# Mutating a minibinder against DNA-binding protein HU

The target was DNA-binding protein HU from a Bacilli bacterium.

Target sequence: MNKQDLITAMSEQTMMTKAQCEGALNALLDTVSNTLARGESVSLIGFGRFDVRKREERSGRNPQTGKPLLLPAKNVPAFKPGSQLKAVVN

Starting binder: MSTIEIIIEILKEGMKALVDYAKKNPGGSVIVETDDDETEIPVNTDDPAETVAEMAKIVLDELES

This is the structural model for those sequences.
Amino acid sequence: MNKQDLITAMSEQTMMTKAQCEGALNALLDTVSNTLARGESVSLIGFGRFDVRKREERSGRNPQTGKPLLLPAKNVPAFKPGSQLKAVVN
Amino acid sequence: MSTIEIIIEILKEGMKALVDYAKKNPGGSVIVETDDDETEIPVNTDDPAETVAEMAKIVLDELES
């Protein structure tokens, strides 16, 4: 599935035009980006949270290999899936 | 299209915004946090869509657990 398929599905579910759905999706993404640029989070209760974290030097994992990584201090964007999203899958 | 597939595509668009933010810094990365762990993914500036796909895979695996 790609972005166009998503827009089509949103259009069908909301009875809005594809142009309206595309505009809304782009506005959402722009709003998230601008909010993170200000150092603030975007929380969609039940869906998930987009935030920016100050990271001190830490270990992480490479998802391809599973090996730990040492990561330098920086501001890092993050996403955490929400609990209602997990319930939809199950 | 299933509800899960719709949700994943919405998440991929949001993840693209995070990757675009992170790639402006040399050595930029993004984090996917789960209840038990967090995974930091270095941004592939030559193929940002692959970085988004890696994030989406981690989220999908968490959702299916």

Every structure and outcome here was computed rather than measured.

## Step 1: I31T, E38D, E54A

We begin on the binder's strands. I31 paired its backbone with target P77 and F79 and touched V76 and A78, while E38 formed a salt bridge with target R53. In helix 2, E54 had no lasting partner.

Following these mutations, predicted binding was essentially unaltered, so the starting design remained the current lead. T31 lost target V76 but kept the pairing, and D38 kept the bridge, which probably sufficed.

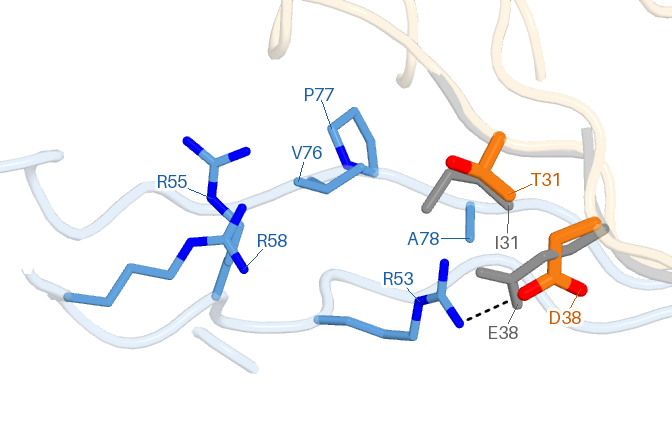
I31T and E38D near target R53, V76 and A78, with old side chains gray, new ones orange and target residues blue. Only one of the repeated predictions is pictured each time, with dashes for its possible hydrogen bonds; only those that persist from model to model count as bonds in the text.

## Step 2: I10L, G14L, Y21L, T39I

Now to helix 1. I10 touched target L6, G14 grazed target L29 and F50, and Y21 lay on target L36 and P77. T39, in strand 2, made no regular contact.

Together, these mutations improved predicted binding and gave a new lead. L14 reached target L29, V32, F47 and F50, L10 added target F47, and L21 kept tyrosine's partners. Filling the hydrophobic space beside glycine was a plausible cause, though not tested alone.

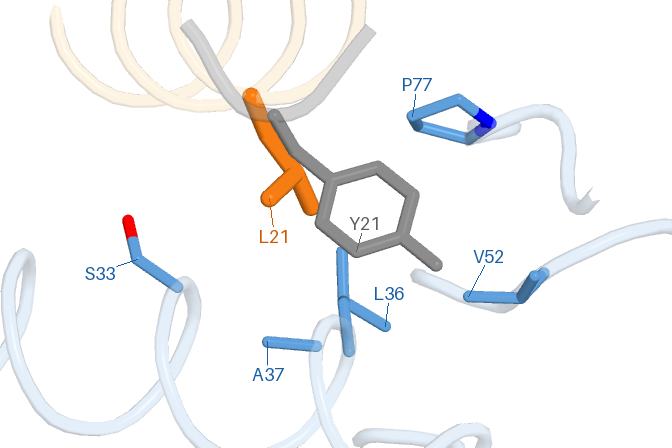
Y21L beside target L36, A37 and P77.

## Step 3: L14F, L18M, G27L, E62D

L14 occupied that hydrophobic patch, and L18 touched target F50 and P77. The loop backbone at G27 hydrogen-bonded to target K74, and E62, in helix 2, bridged to target K86.

Against the current lead, the result was predicted to bind about equally and was set aside. F14 added target L28, M18 added target A78 and F79, and both polar links survived. The extra contacts brought no evident benefit.

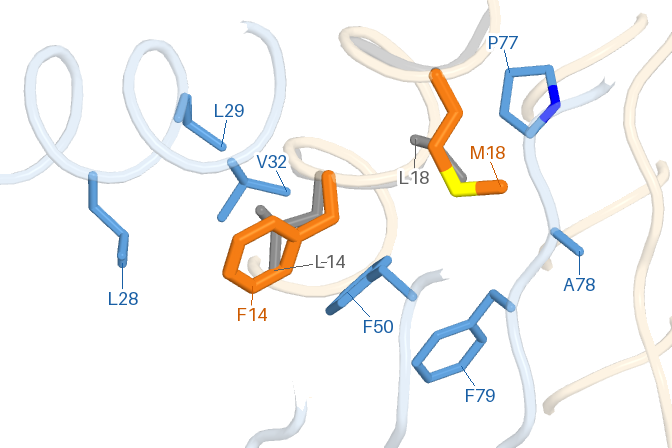
L14F and L18M among target L28, F50 and F79.

## Step 4: I6S, A17M, E62I, L63A

In helix 1, I6 touched target A9 and Q13, and A17 brushed target S33. In helix 2, E62 bridged to target K86, and L63 lay against target P81, L85, K86 and V89.

After these mutations, modelled binding was much the same, and the lead stayed. M17 gained target V32, S33 and F50, while the other positions shed contacts. Gains and losses may have cancelled.

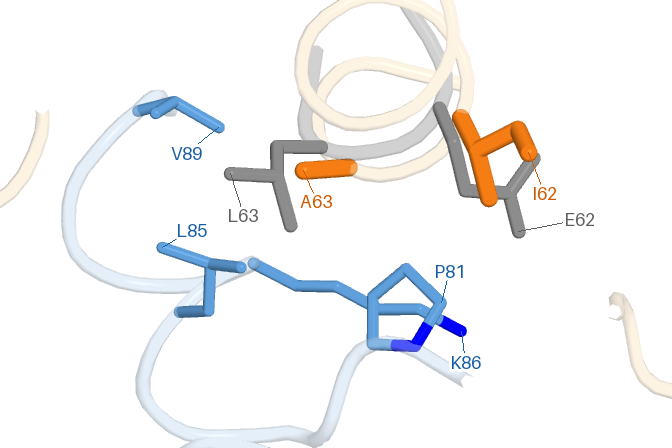
L63A and E62I near target P81, K86 and V89.

## Step 5: E13Q, L18M, K23A, E64R

Helix 1's E13 touched target K3 and L29, and L18 touched target F50 and P77. K23 had no regular partner, and E64 skimmed the target's C-terminus.

Introducing this set strengthened computed binding, and it became the current lead. Q13 kept its neighbours, and M18 again added target A78 and F79. L18M had brought no gain in step 3's combination, so removing a charge beside hydrophobic target L29 may have mattered.

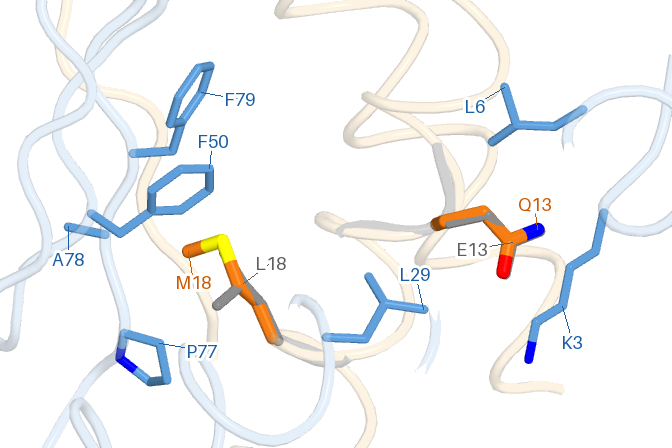
L18M and E13Q with target K3, L29, A78 and F79.

## Step 6: M1Y, L21K, E38L, V59T

The binder's M1 touched target M1 and D5, and L21 sat on target L36, A37 and P77. E38 bridged to target R53, and V59, in helix 2, touched target F79.

This variant was predicted to be a poorer binder than the current lead and was dropped. K21 left its patch, L38 lost the bridge, and T59 shifted to target P81. A charge at a greasy site and a hydrocarbon beside arginine both looked unfavorable.

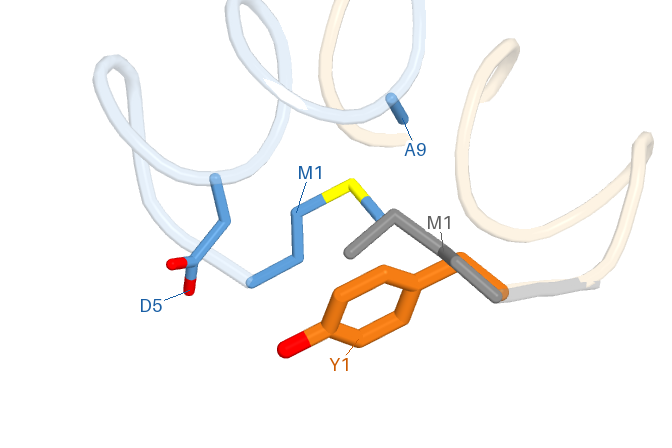
M1Y beside target M1, D5 and A9.

## Step 7: M1P, I6M, E50A

At the binder's N-terminus, M1 still touched target M1 and D5, and I6 touched target L6 and A9. E50, in helix 2, had no stable contact.

With these mutations, predicted binding was enhanced, and all were carried forward. P1 met target M1 and A9, while M6 added target M1 and Q13. Flexible methionine perhaps followed the target's first helix better than branched isoleucine.

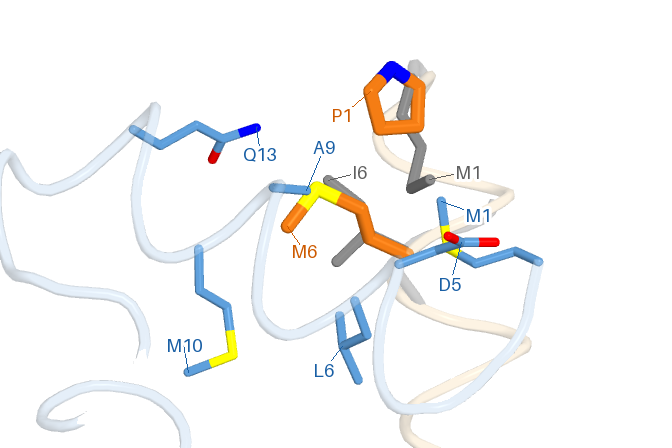
I6M and M1P against target M1, L6, A9 and Q13.

## Step 8: E9Y, L21W, E38Q, R64H

E9 lay along the target's N-terminus, hydrogen-bonded to its K3 backbone. L21 touched target L36, A37 and P77, E38 bridged to target R53 and R55, and R64 grazed target V89.

In this binder, the mutations severely impaired predicted binding and were discarded. Y9 kept the hydrogen bond and W21 added target V52, but Q38 managed only a hydrogen bond to target R53. Lost charge pairing or bulk at position 21 could have been responsible.

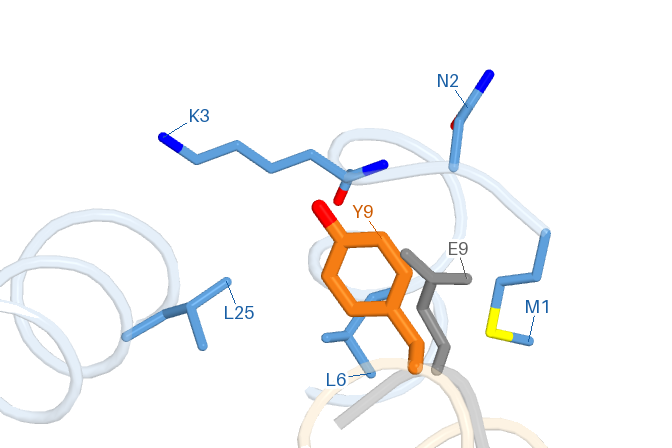
E9Y beside target M1, N2, K3 and L6.

## Step 9: L11T, Q13W, I31A, D35E

Helix 1's L11 nestled against target F47, F79 and L85, and Q13 against target K3 and L29. I31 touched target R53, V76 and A78, and loop residue D35 bridged to target K86.

The prediction was a weaker binder, so the current lead stood. T11 scarcely reached target F47, A31 lost target R53 and V76, and E35 lost the bridge. The smaller side chains at 11 and 31 probably left gaps.

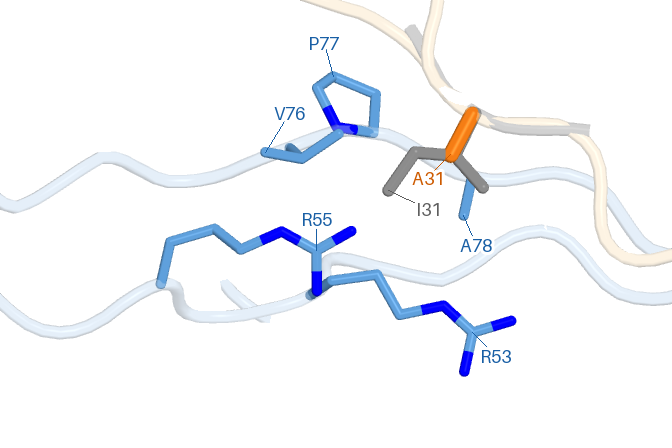
I31A near target R53, V76 and A78.

## Step 10: M18E, L21F, E33H, E38L

M18 covered target F50 and P77 through F79, with L21 nearby on target L36. On the strands, E33 bridged to target R53 and K80, and E38 to target R53 and R55.

Following these mutations, computed binding was greatly reduced, and none was kept. The salt bridges at 33 and 38 vanished, and E18 lost target A78 and F79. Moving negative charge from a basic surface to a hydrophobic one likely hurt at both.

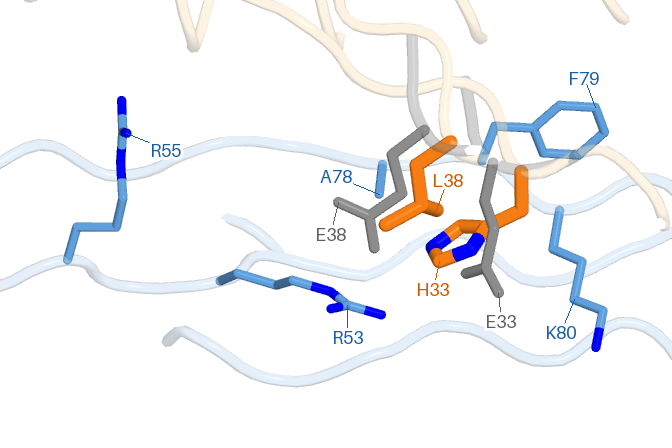
E33H and E38L with target R53, R55 and K80.

## Step 11: P1L, M6F, V30W, E40W

P1 and M6 both touched target M1 and A9. On the strands, V30 brushed target V76 and P77, and E40 bridged to target R55 and K74.

Once introduced, this set sharply weakened predicted binding, and the lead held. F6 gave up target M1 and Q13 for M10, W30 met target P77, and W40 lay on target R55, L71 and V76. Aromatic packing apparently could not make up for the lost bridges and contacts.

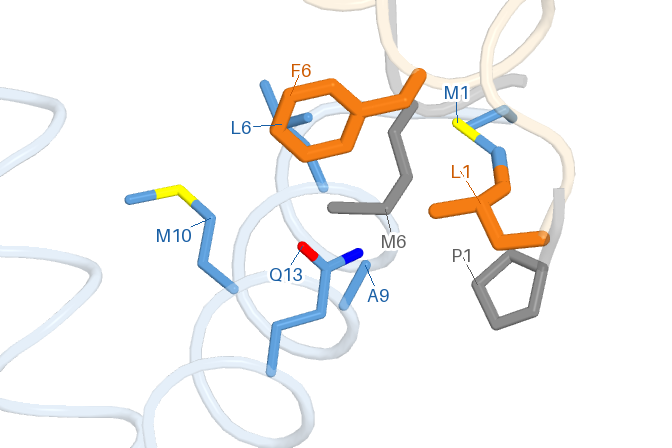
M6F and P1L near target M1, A9 and M10.

## Step 12: E9D, E33I, E40D

Here we have three glutamates. E9 hydrogen-bonded to target K3, E33 bridged to target R53 and K80, and E40 to target R55 and K74.

Compared with the current lead, the variant was expected to bind less well and was dropped. All those polar links disappeared, although I33 kept its backbone pairing with target F79. Aspartate preserved the charge but probably lacked the reach.

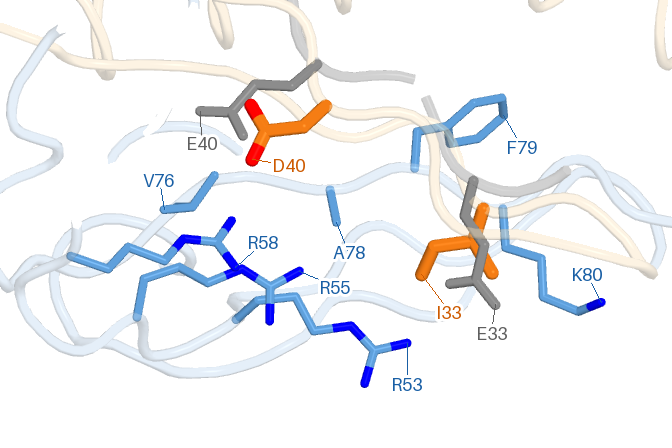
E33I and E40D near target R53, R55 and K80.

## Step 13: M6I, Q13E, E62D

M6 spanned target M1, L6, A9 and Q13. The binder's own Q13 touched target K3 and L29, and E62 bridged to target K86.

After these mutations, modelled binding was reduced, leaving the lead in place. I6 lost target L6 and Q13, while D62 kept its bridge. Since step 3 had tolerated E62D, the two reversions were the likelier causes.

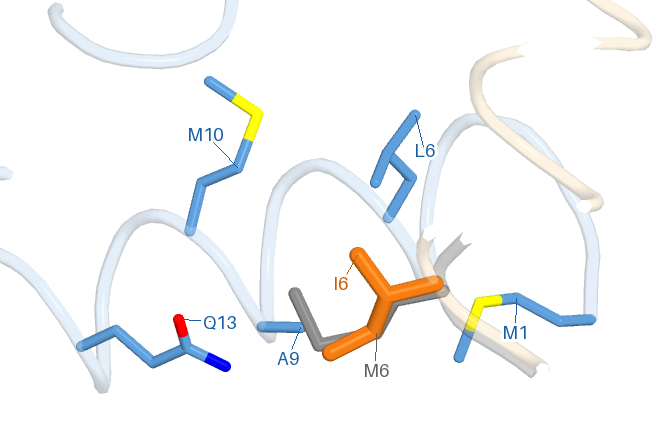
M6I beside target M1, L6, A9 and Q13.

## Step 14: L10V, L21W, E38D

L10 touched target F47, L21 sat on target L36, A37 and P77, and E38 bridged to target R53 and R55.

These mutations badly impaired predicted binding and were not retained. V10 exchanged target F47 for L6, W21 exchanged target L36 for N75, and D38 lost target R55. Step 1 had tolerated E38D, pointing toward poorer hydrophobic fit, although there had been no R55 bridge to lose then.

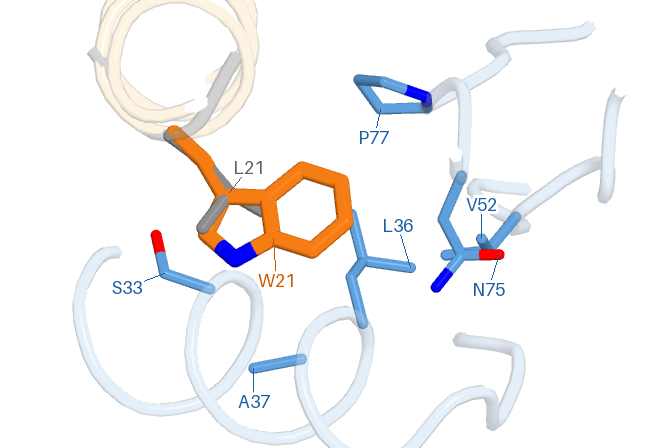
L21W among target L36, A37, N75 and P77.

## Step 15: M6I, Q13E, M18F

Again, M6 lay along the target's first helix, and the binder's Q13 touched target K3 and L29. M18 covered target F50 and P77 through F79.

Against the current lead, this was predicted to be a poorer binder and was set aside. F18 added target L36, but I6 lost target M1 and Q13. The echo of step 13 implicated the shared reversions without separating them.

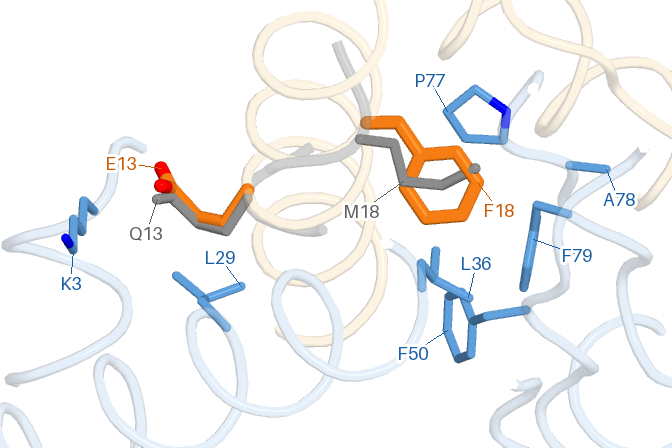
M18F and Q13E with target K3, L29, L36 and F50.

## Step 16: L11N, Q13R, S65E

L11 rested on target F47, F79 and L85, Q13 touched target K3 and L29, and terminal S65 grazed target N90.

With these mutations, computed binding fell steeply, and the lead stayed. N11 only skimmed its hydrophobic partners, and R13 placed a positive charge near target K3. As in step 9, a polar residue seemed ill suited to position 11, though position 13 changed both times.

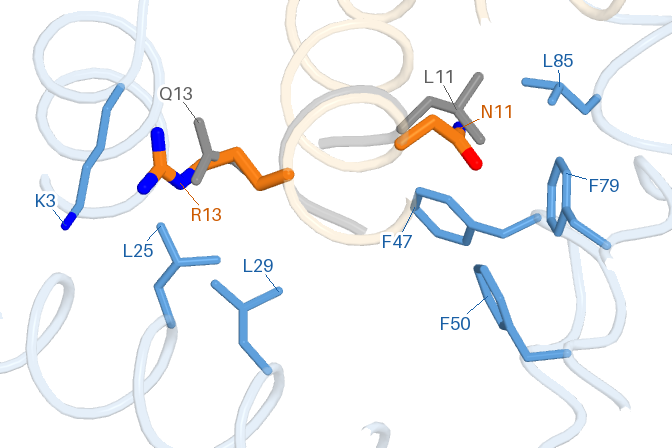
L11N and Q13R near target K3, F47, F79 and L85.

## Step 17: M6Q, L10F, M15F, S29W

M6 lay on the target's first helix, L10 on target F47 and M15 on target F79. S29, in strand 1, brushed target K74, V76 and P77.

Put into this binder, the set impaired predicted binding and was dropped. Each aromatic found new partners, while Q6 hydrogen-bonded to target Q13 but lost L6 and A9. That lost packing, or crowding by the rings, may have outweighed the additions.

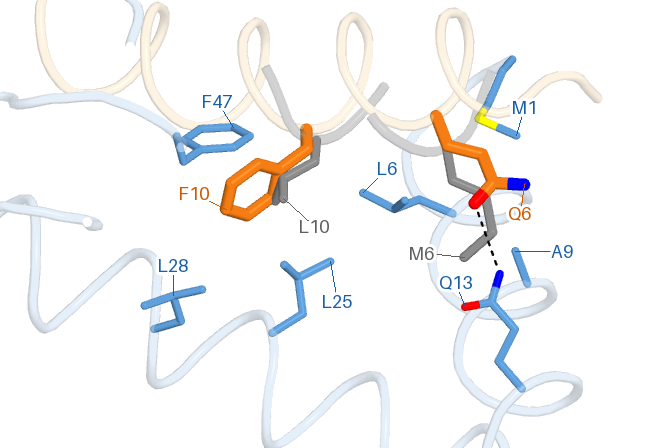
M6Q and L10F among target L6, Q13, L28 and F47.

## Step 18: T3I, I8E, N25Q

T3 and I8 sat in helix 1, and N25 in the loop after it. None had a lasting contact with the target.

The variant was predicted to be a better binder and replaced the current lead. Q25 rested on target K74 and hydrogen-bonded to the target's N75 backbone. Glutamine's extra length offered a likely explanation, though I3 and E8, still unpartnered, could have helped indirectly.

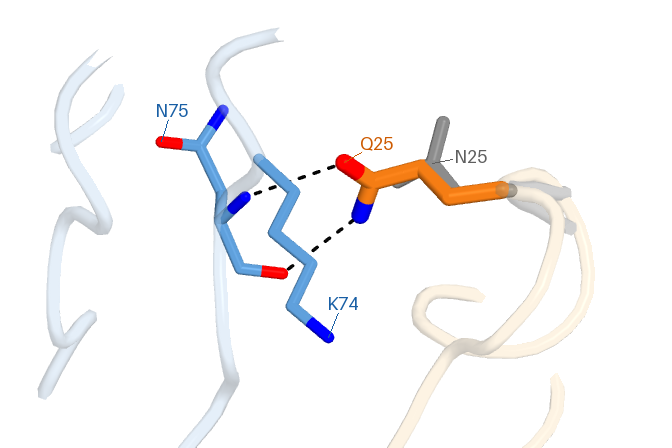
N25Q beside target K74 and N75.

## Step 19: I4L, E9V, V32M, M55W

I4 grazed target V88 and V89, and E9 hydrogen-bonded to the target's K3 backbone. The binder's V32 and M55 only just reached target F79.

Following these mutations, predicted binding was greatly reduced, and none was kept. L4 met target V89 and M32 met target P81, but V9 lost the hydrogen bond. L11 also lost target L85, and L14 lost target F47, suggesting that the larger residues had displaced helix 1.

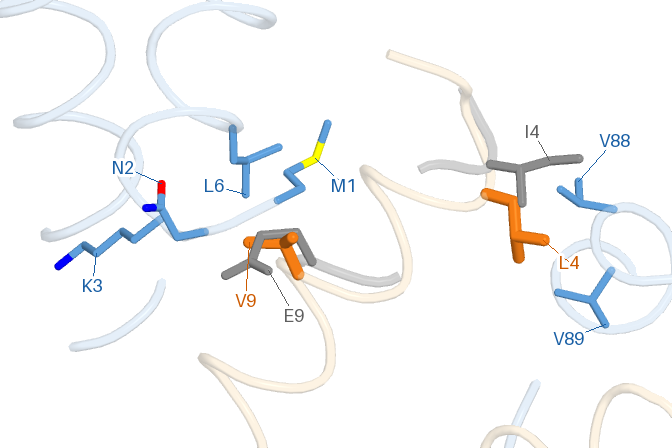
E9V and I4L with target K3, L6, V88 and V89.

## What the predictions favored

The best design came from step 18. It carried M1P, T3I, I6M, I8E, I10L, E13Q, G14L, L18M, Y21L, K23A, N25Q, T39I, E50A and E64R. It was predicted to bind far better than the start, with a confidently modelled interface.

Final sequence: PSIIEMIEELLKQLMKAMVDLAAKQPGGSVIVETDDDEIEIPVNTDDPAATVAEMAKIVLDELRS

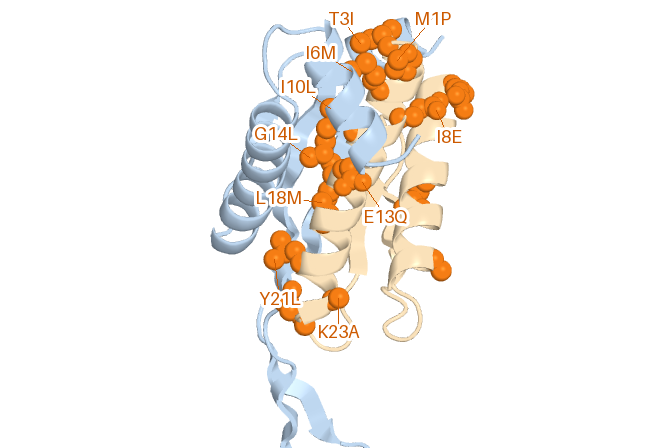
The whole final complex, with the target pale blue, the binder pale orange and side chains that differ from the start as orange spheres.

So what did this target want? Because mutations came in groups, the answers are inferences. First, the predictions favored a hydrophobic face on helix 1: leucines at 10, 11 and 14 around target F47, methionine at 18 over target F50 and F79, and methionine at 6 along the target's first helix. Leucine suited position 21, and neutral glutamine position 13.

Second, they favored polar side chains with reach: glutamates at 33, 38 and 40 facing target R53 and R55, and E9 and Q25 bonding to the target's backbone. Backbone pairing at 31 and 33 survived every substitution there, and positions 62 and 63 tolerated change.

Finally, they disfavored sets that put polar residues at 11, charge at 18 or 21, or aromatics at 21, and sets that replaced the glutamates at 9, 33 or 40. Simply touching more of the target was no guarantee of better predicted binding.